# A helical minibinder on alkanesulfonate monooxygenase

The starting design is a 75-residue minibinder that lays two helices against an alkanesulfonate monooxygenase from Actinomycetes. Every structure, gain, loss and neutral result described here is a computational estimate, not a measurement.

Target: MTHIVLPAEAAEPAPARLPAHLTDLRPPPERSALALARAADLAGLAGVLVPFDPEGPESLVTAAALLRATRYVQVVAGFHSGATTPQYAAKLSASLQRFSGGRFGWHLEAGDPDRERFVAVAREFWHSPDGLPKPLSDNPFPAVYVGGIDGRGTPGFVEVGPDPGEVFRLGEKESAHVG

Starting binder: HDDDDGKTFAEILREVQRAFRAHRAEFLDLYGRHLAAEADGDADEAERLRRRAHQSVDDFVIDAFAAFDRMMRKS

The binder's first helix runs past target Val61 and Tyr88. Its second crosses target Lys91 and a hydrophobic patch around Phe99, then reaches target Arg68.

## Around target Tyr88 and Val61

What happens with F27Q/H54E, when binder Phe27 rests against target Gln87 and Tyr88, and binder His54 touches target Leu132 and hydrogen-bonds to Lys91 and the Gly131 backbone? The result is a large predicted loss. Gln27 keeps only target Tyr88, and Glu54 hardly reaches Lys91. Lost ring packing and hydrogen bonds probably matter, though neither change can be blamed alone.

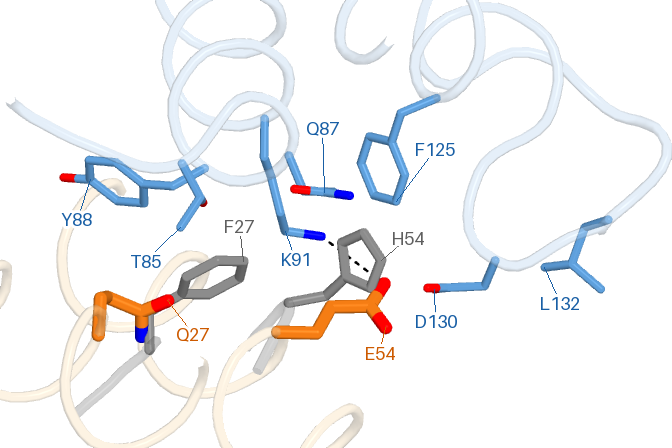
F27Q/H54E near target Gln87, Tyr88 and Lys91, with old side chains gray, new ones orange and target residues blue. These views use one predicted model apiece and draw its polar contacts as dashes; some don't hold up in repeat predictions, and the text doesn't count them.

Binder Leu13, in the first helix, touches target Val61, so what does L13F do? Predicted binding is improved, making this the best design so far. Phe13 spans target Pro57, Val61 and Thr62, suggesting that a larger side chain covers this surface more fully.

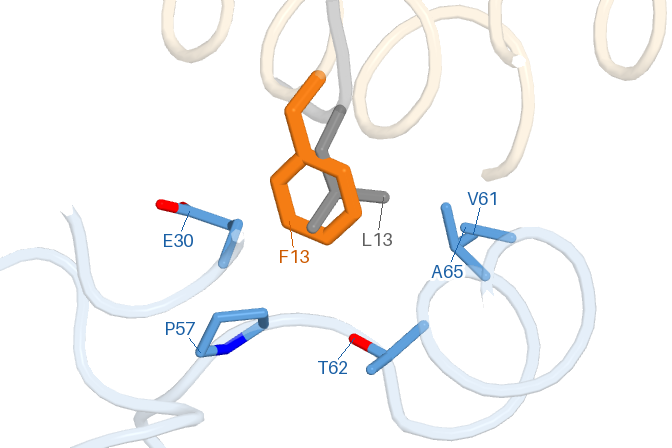
L13F beside target Pro57, Val61 and Thr62.

Does R14E matter, given that neighboring binder Arg14 has no stable contact with the target? Predicted binding is essentially unchanged. Glu14 finds no partner either, which may be why the charge reversal is tolerated. Arg14 stays.

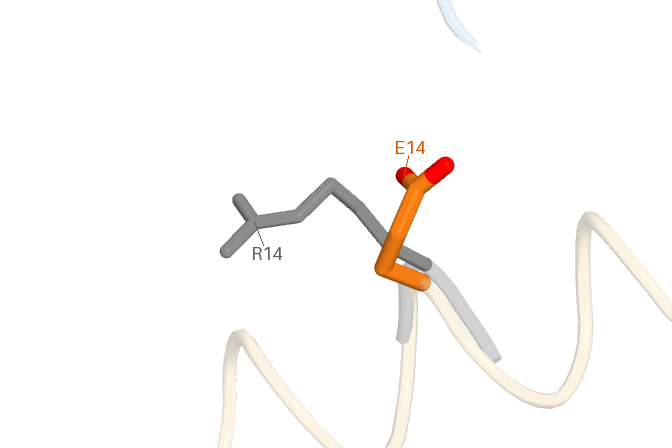
R14E, with no target residue close enough to show.

How does F13M fare, replacing the ring on target Pro57, Val61 and Thr62 with a flexible chain? It performs about equally in silico, and Phe13 is kept. Met13 reaches target Glu30, Val61 and Ala65, so a long side chain can apparently stand in for the ring.

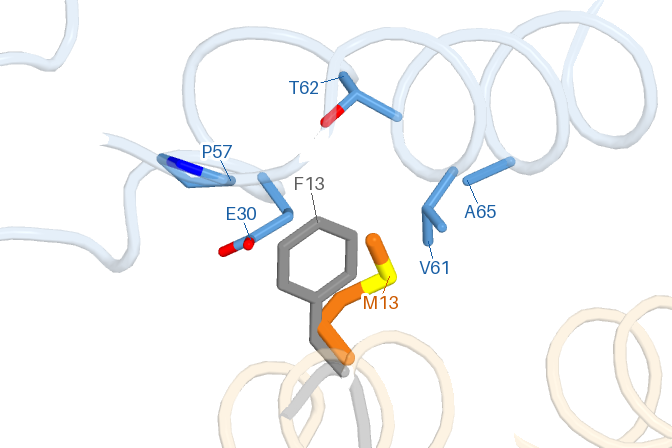
F13M among target Glu30, Val61 and Ala65.

What about H23V/F27I, where binder His23 hydrogen-bonds to target Tyr88 and binder Phe27 lies against Gln87 and Tyr88? The modelled interface deteriorates sharply. Val23 only grazes Tyr88, while Ile27 keeps Tyr88 but loses Gln87. These branched side chains cannot supply the hydrogen bond and generally suit helices less well; either could contribute.

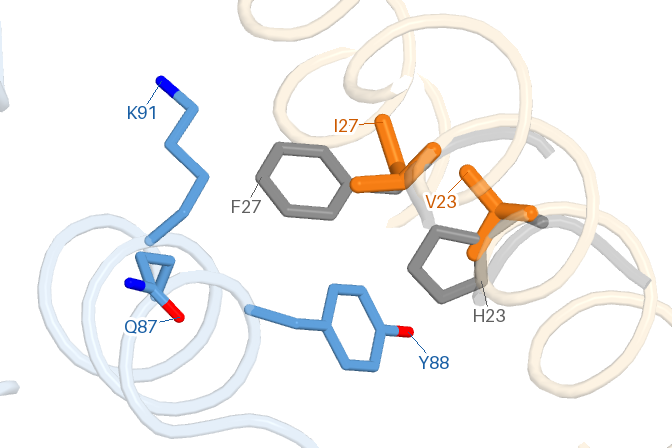
H23V/F27I beside target Gln87 and Tyr88.

## From target Lys91 to Arg68

Binder Glu38 sits near the like charge of target Asp130, and binder Asp58 forms a salt bridge with target Lys91, so what follows from E38H/D58E? Predicted binding holds about level, and neither change is kept. His38 barely meets Asp130, while Glu58 pairs with target Lys91 and Arg98 and hydrogen-bonds to Ser95. These seemingly favorable contacts do not explain the flat result.

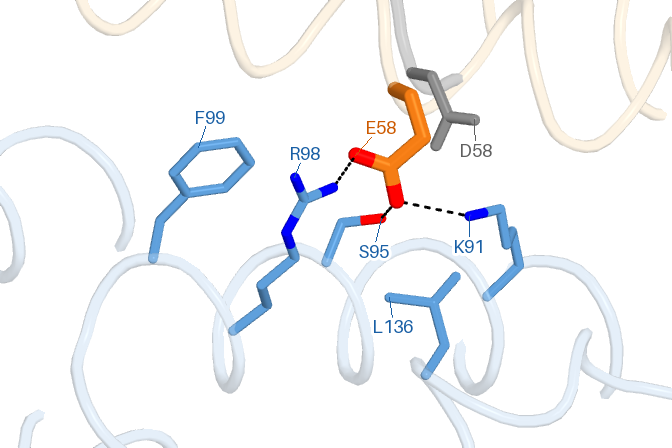
D58E near target Lys91, Ser95 and Arg98.

What does F68L do late in the second helix, where binder Phe68 covers target Ala64, Ala65 and Arg68? This design is a poorer predicted binder. Leu68 retains the alanines but misses the arginine, probably because it lacks the ring's reach.

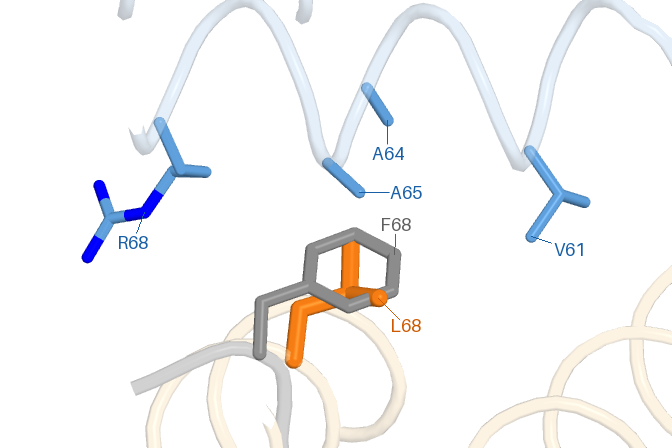
F68L against target Ala64, Ala65 and Arg68.

## Along the target helix bearing Thr62

How does F13N work out, putting a small amide where the binder's ring meets target Pro57, Val61 and Thr62? Predicted binding is greatly reduced. Asn13 only brushes those residues, and seems too short and polar to cover them.

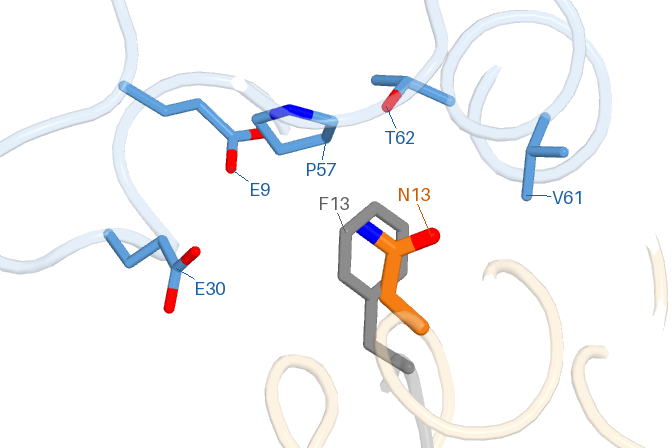
F13N facing target Pro57, Val61 and Thr62.

And F13L/D69E, which replaces the same ring and lengthens binder Asp69, the salt-bridge partner of target Arg68? It underperforms the best design so far in silico. Glu69 keeps the bridge, while Leu13 touches target Glu30 and Val61 but not Pro57 or Thr62. Given the earlier comparison of leucine with phenylalanine, position 13 is the likelier cause.

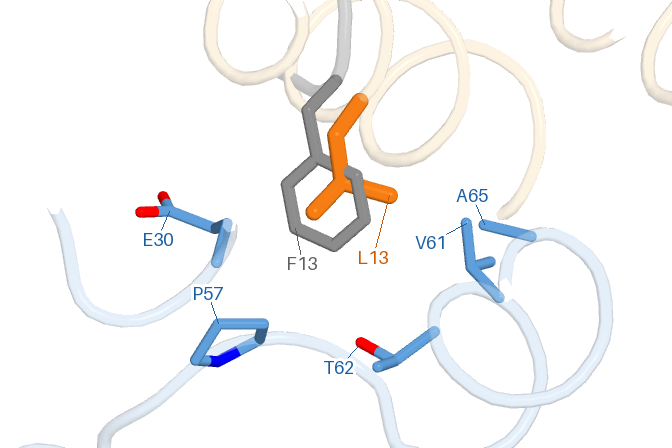
F13L near target Glu30, Pro57, Val61 and Thr62.

What comes of F13N/F65Q, removing both that ring and binder Phe65, which nestles against target Arg68, Leu96 and Phe99? The predicted loss is large. Asn13 now touches target Glu30 and hydrogen-bonds to Thr62, and Gln65 retains only Phe99. Glutamine probably suits this greasy patch poorly, but F13N alone is already very costly, so the share due to F65Q is unclear.

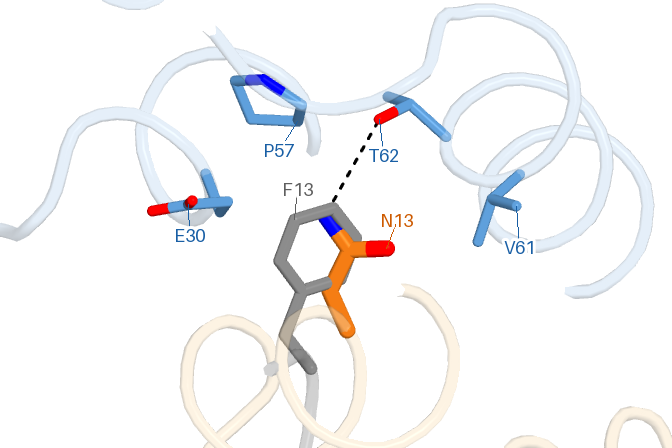
F13N beside target Glu30 and Thr62.

## The target's loops and the rim of the interface

Binder His23 hydrogen-bonds to target Tyr88 and binder Leu28 leans on target Thr85, so how does H23N/L28D compare? It outperforms in silico and becomes the best design so far, carrying Phe13 with it. Asn23 preserves the bond to Tyr88, and Asp28 adds one to Thr85 while staying packed against it. Farther off, the first helix gains contact with target Pro28 and Pro29. Polar partners for both hydroxyl groups may explain the gain, though neither change is tested alone.

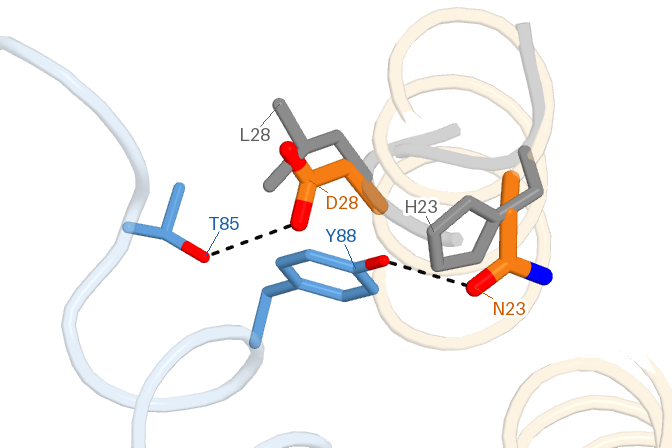
H23N/L28D beside target Thr85 and Tyr88.

What does F9K/F13Y do, now that binder Phe9 touches target Pro29, Arg31 and Leu34, and binder Phe13 touches target Pro28, Pro29, Val61 and Thr62? Predicted binding barely moves, and both phenylalanines stay. Lys9 makes no lasting contact, while Tyr13 meets target Pro57 and hydrogen-bonds to Thr62. Phe9 may be dispensable, or its loss may be offset, perhaps by a restored salt bridge between binder Arg24 and target Glu58.

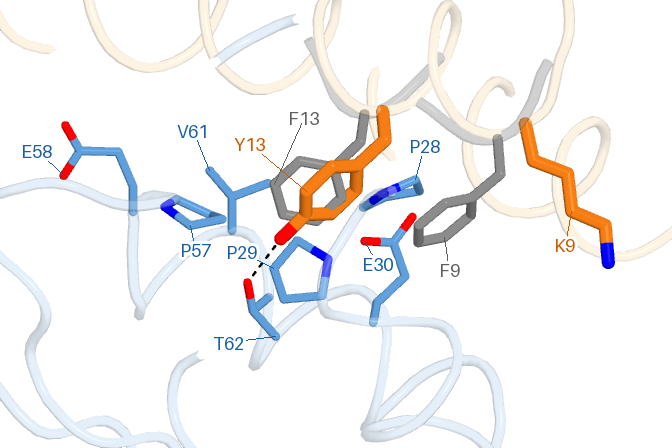
F9K/F13Y near target Pro28, Pro29, Pro57 and Thr62.

Does E38W make a difference by removing the binder's negative charge near target Asp130? The effect is about neutral in silico, so Glu38 remains. Trp38 settles on nothing in the target, suggesting that the repulsion at this edge costs little.

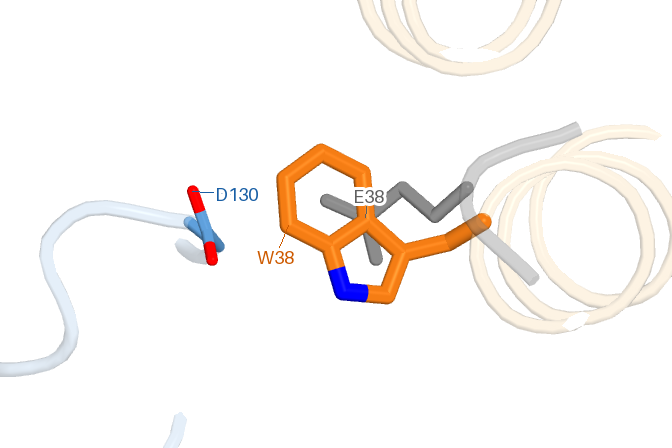
E38W near target Asp130.

What of F13R/M72A, which replaces the ring on target Pro28, Pro29, Val61 and Thr62 and trims binder Met72 where it meets target Leu34, Arg68 and Ala69? This is a comparable predicted binder, and it is not carried forward. Ala72 makes only glancing contact, but Arg13 lies along target Pro57 and Thr62, hydrogen-bonds to the latter and forms a salt bridge with target Glu9. Its length and polar bonds may make up for lost packing.

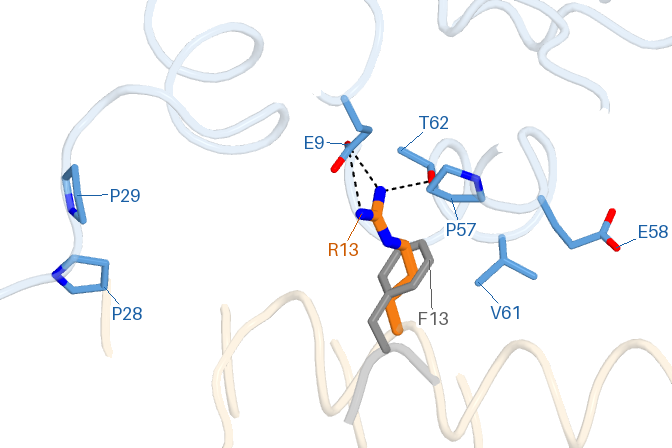
F13R among target Glu9, Pro57 and Thr62.

How does D69Y fare, given the salt bridge from binder Asp69 to target Arg68? There is no clear predicted gain or loss, and Asp69 is retained. Tyr69 scarcely contacts the arginine, which suggests the bridge contributes little.

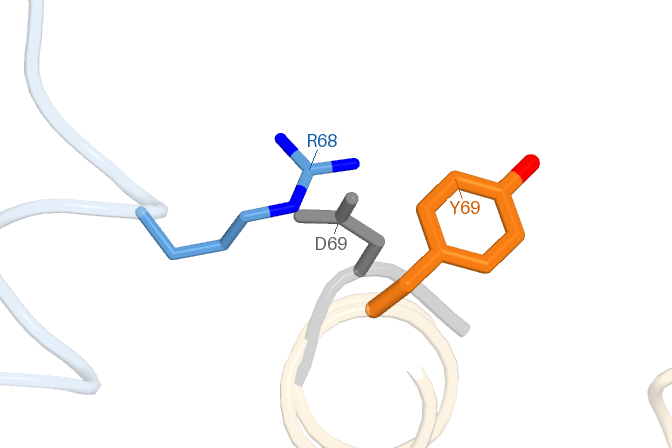
D69Y beside target Arg68.

## What this target wants from a binder

The best design overall carries L13F/H23N/L28D and is a far better predicted binder than the start.

Its sequence: HDDDDGKTFAEIFREVQRAFRANRAEFDDLYGRHLAAEADGDADEAERLRRRAHQSVDDFVIDAFAAFDRMMRKS

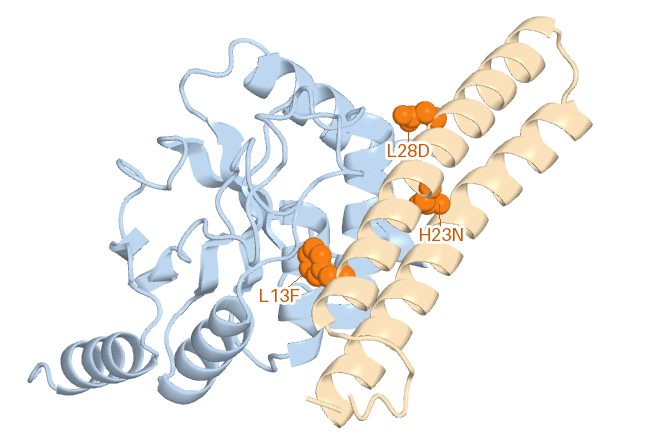
The whole final complex, with the target pale blue, the binder pale orange and the L13F/H23N/L28D side chains as orange spheres.

On the binder's first helix, the predictions favor a large or long side chain at position 13, near target Val61 and Thr62. Phenylalanine and methionine do about equally well, and tyrosine and arginine are tolerated alongside other changes. Leucine is poorer, and asparagine much poorer. Around target Tyr88 and Thr85, the favored arrangement is Phe27 with hydrogen-bonding partners at binder positions 23 and 28, here asparagine and aspartate.

On the second helix, the predictions favor phenylalanine over leucine at 68. They also support keeping His54 against target Lys91 and Phe65 against target Leu96 and Phe99, although, as with Phe27, that evidence comes from paired changes. Binder positions 14, 38, 58 and 69 tolerate the changes tried, and adjusting these charged residues brings no predicted gain. The main thing to avoid is trading the binder's central rings for smaller side chains that give up their packing or hydrogen bonds.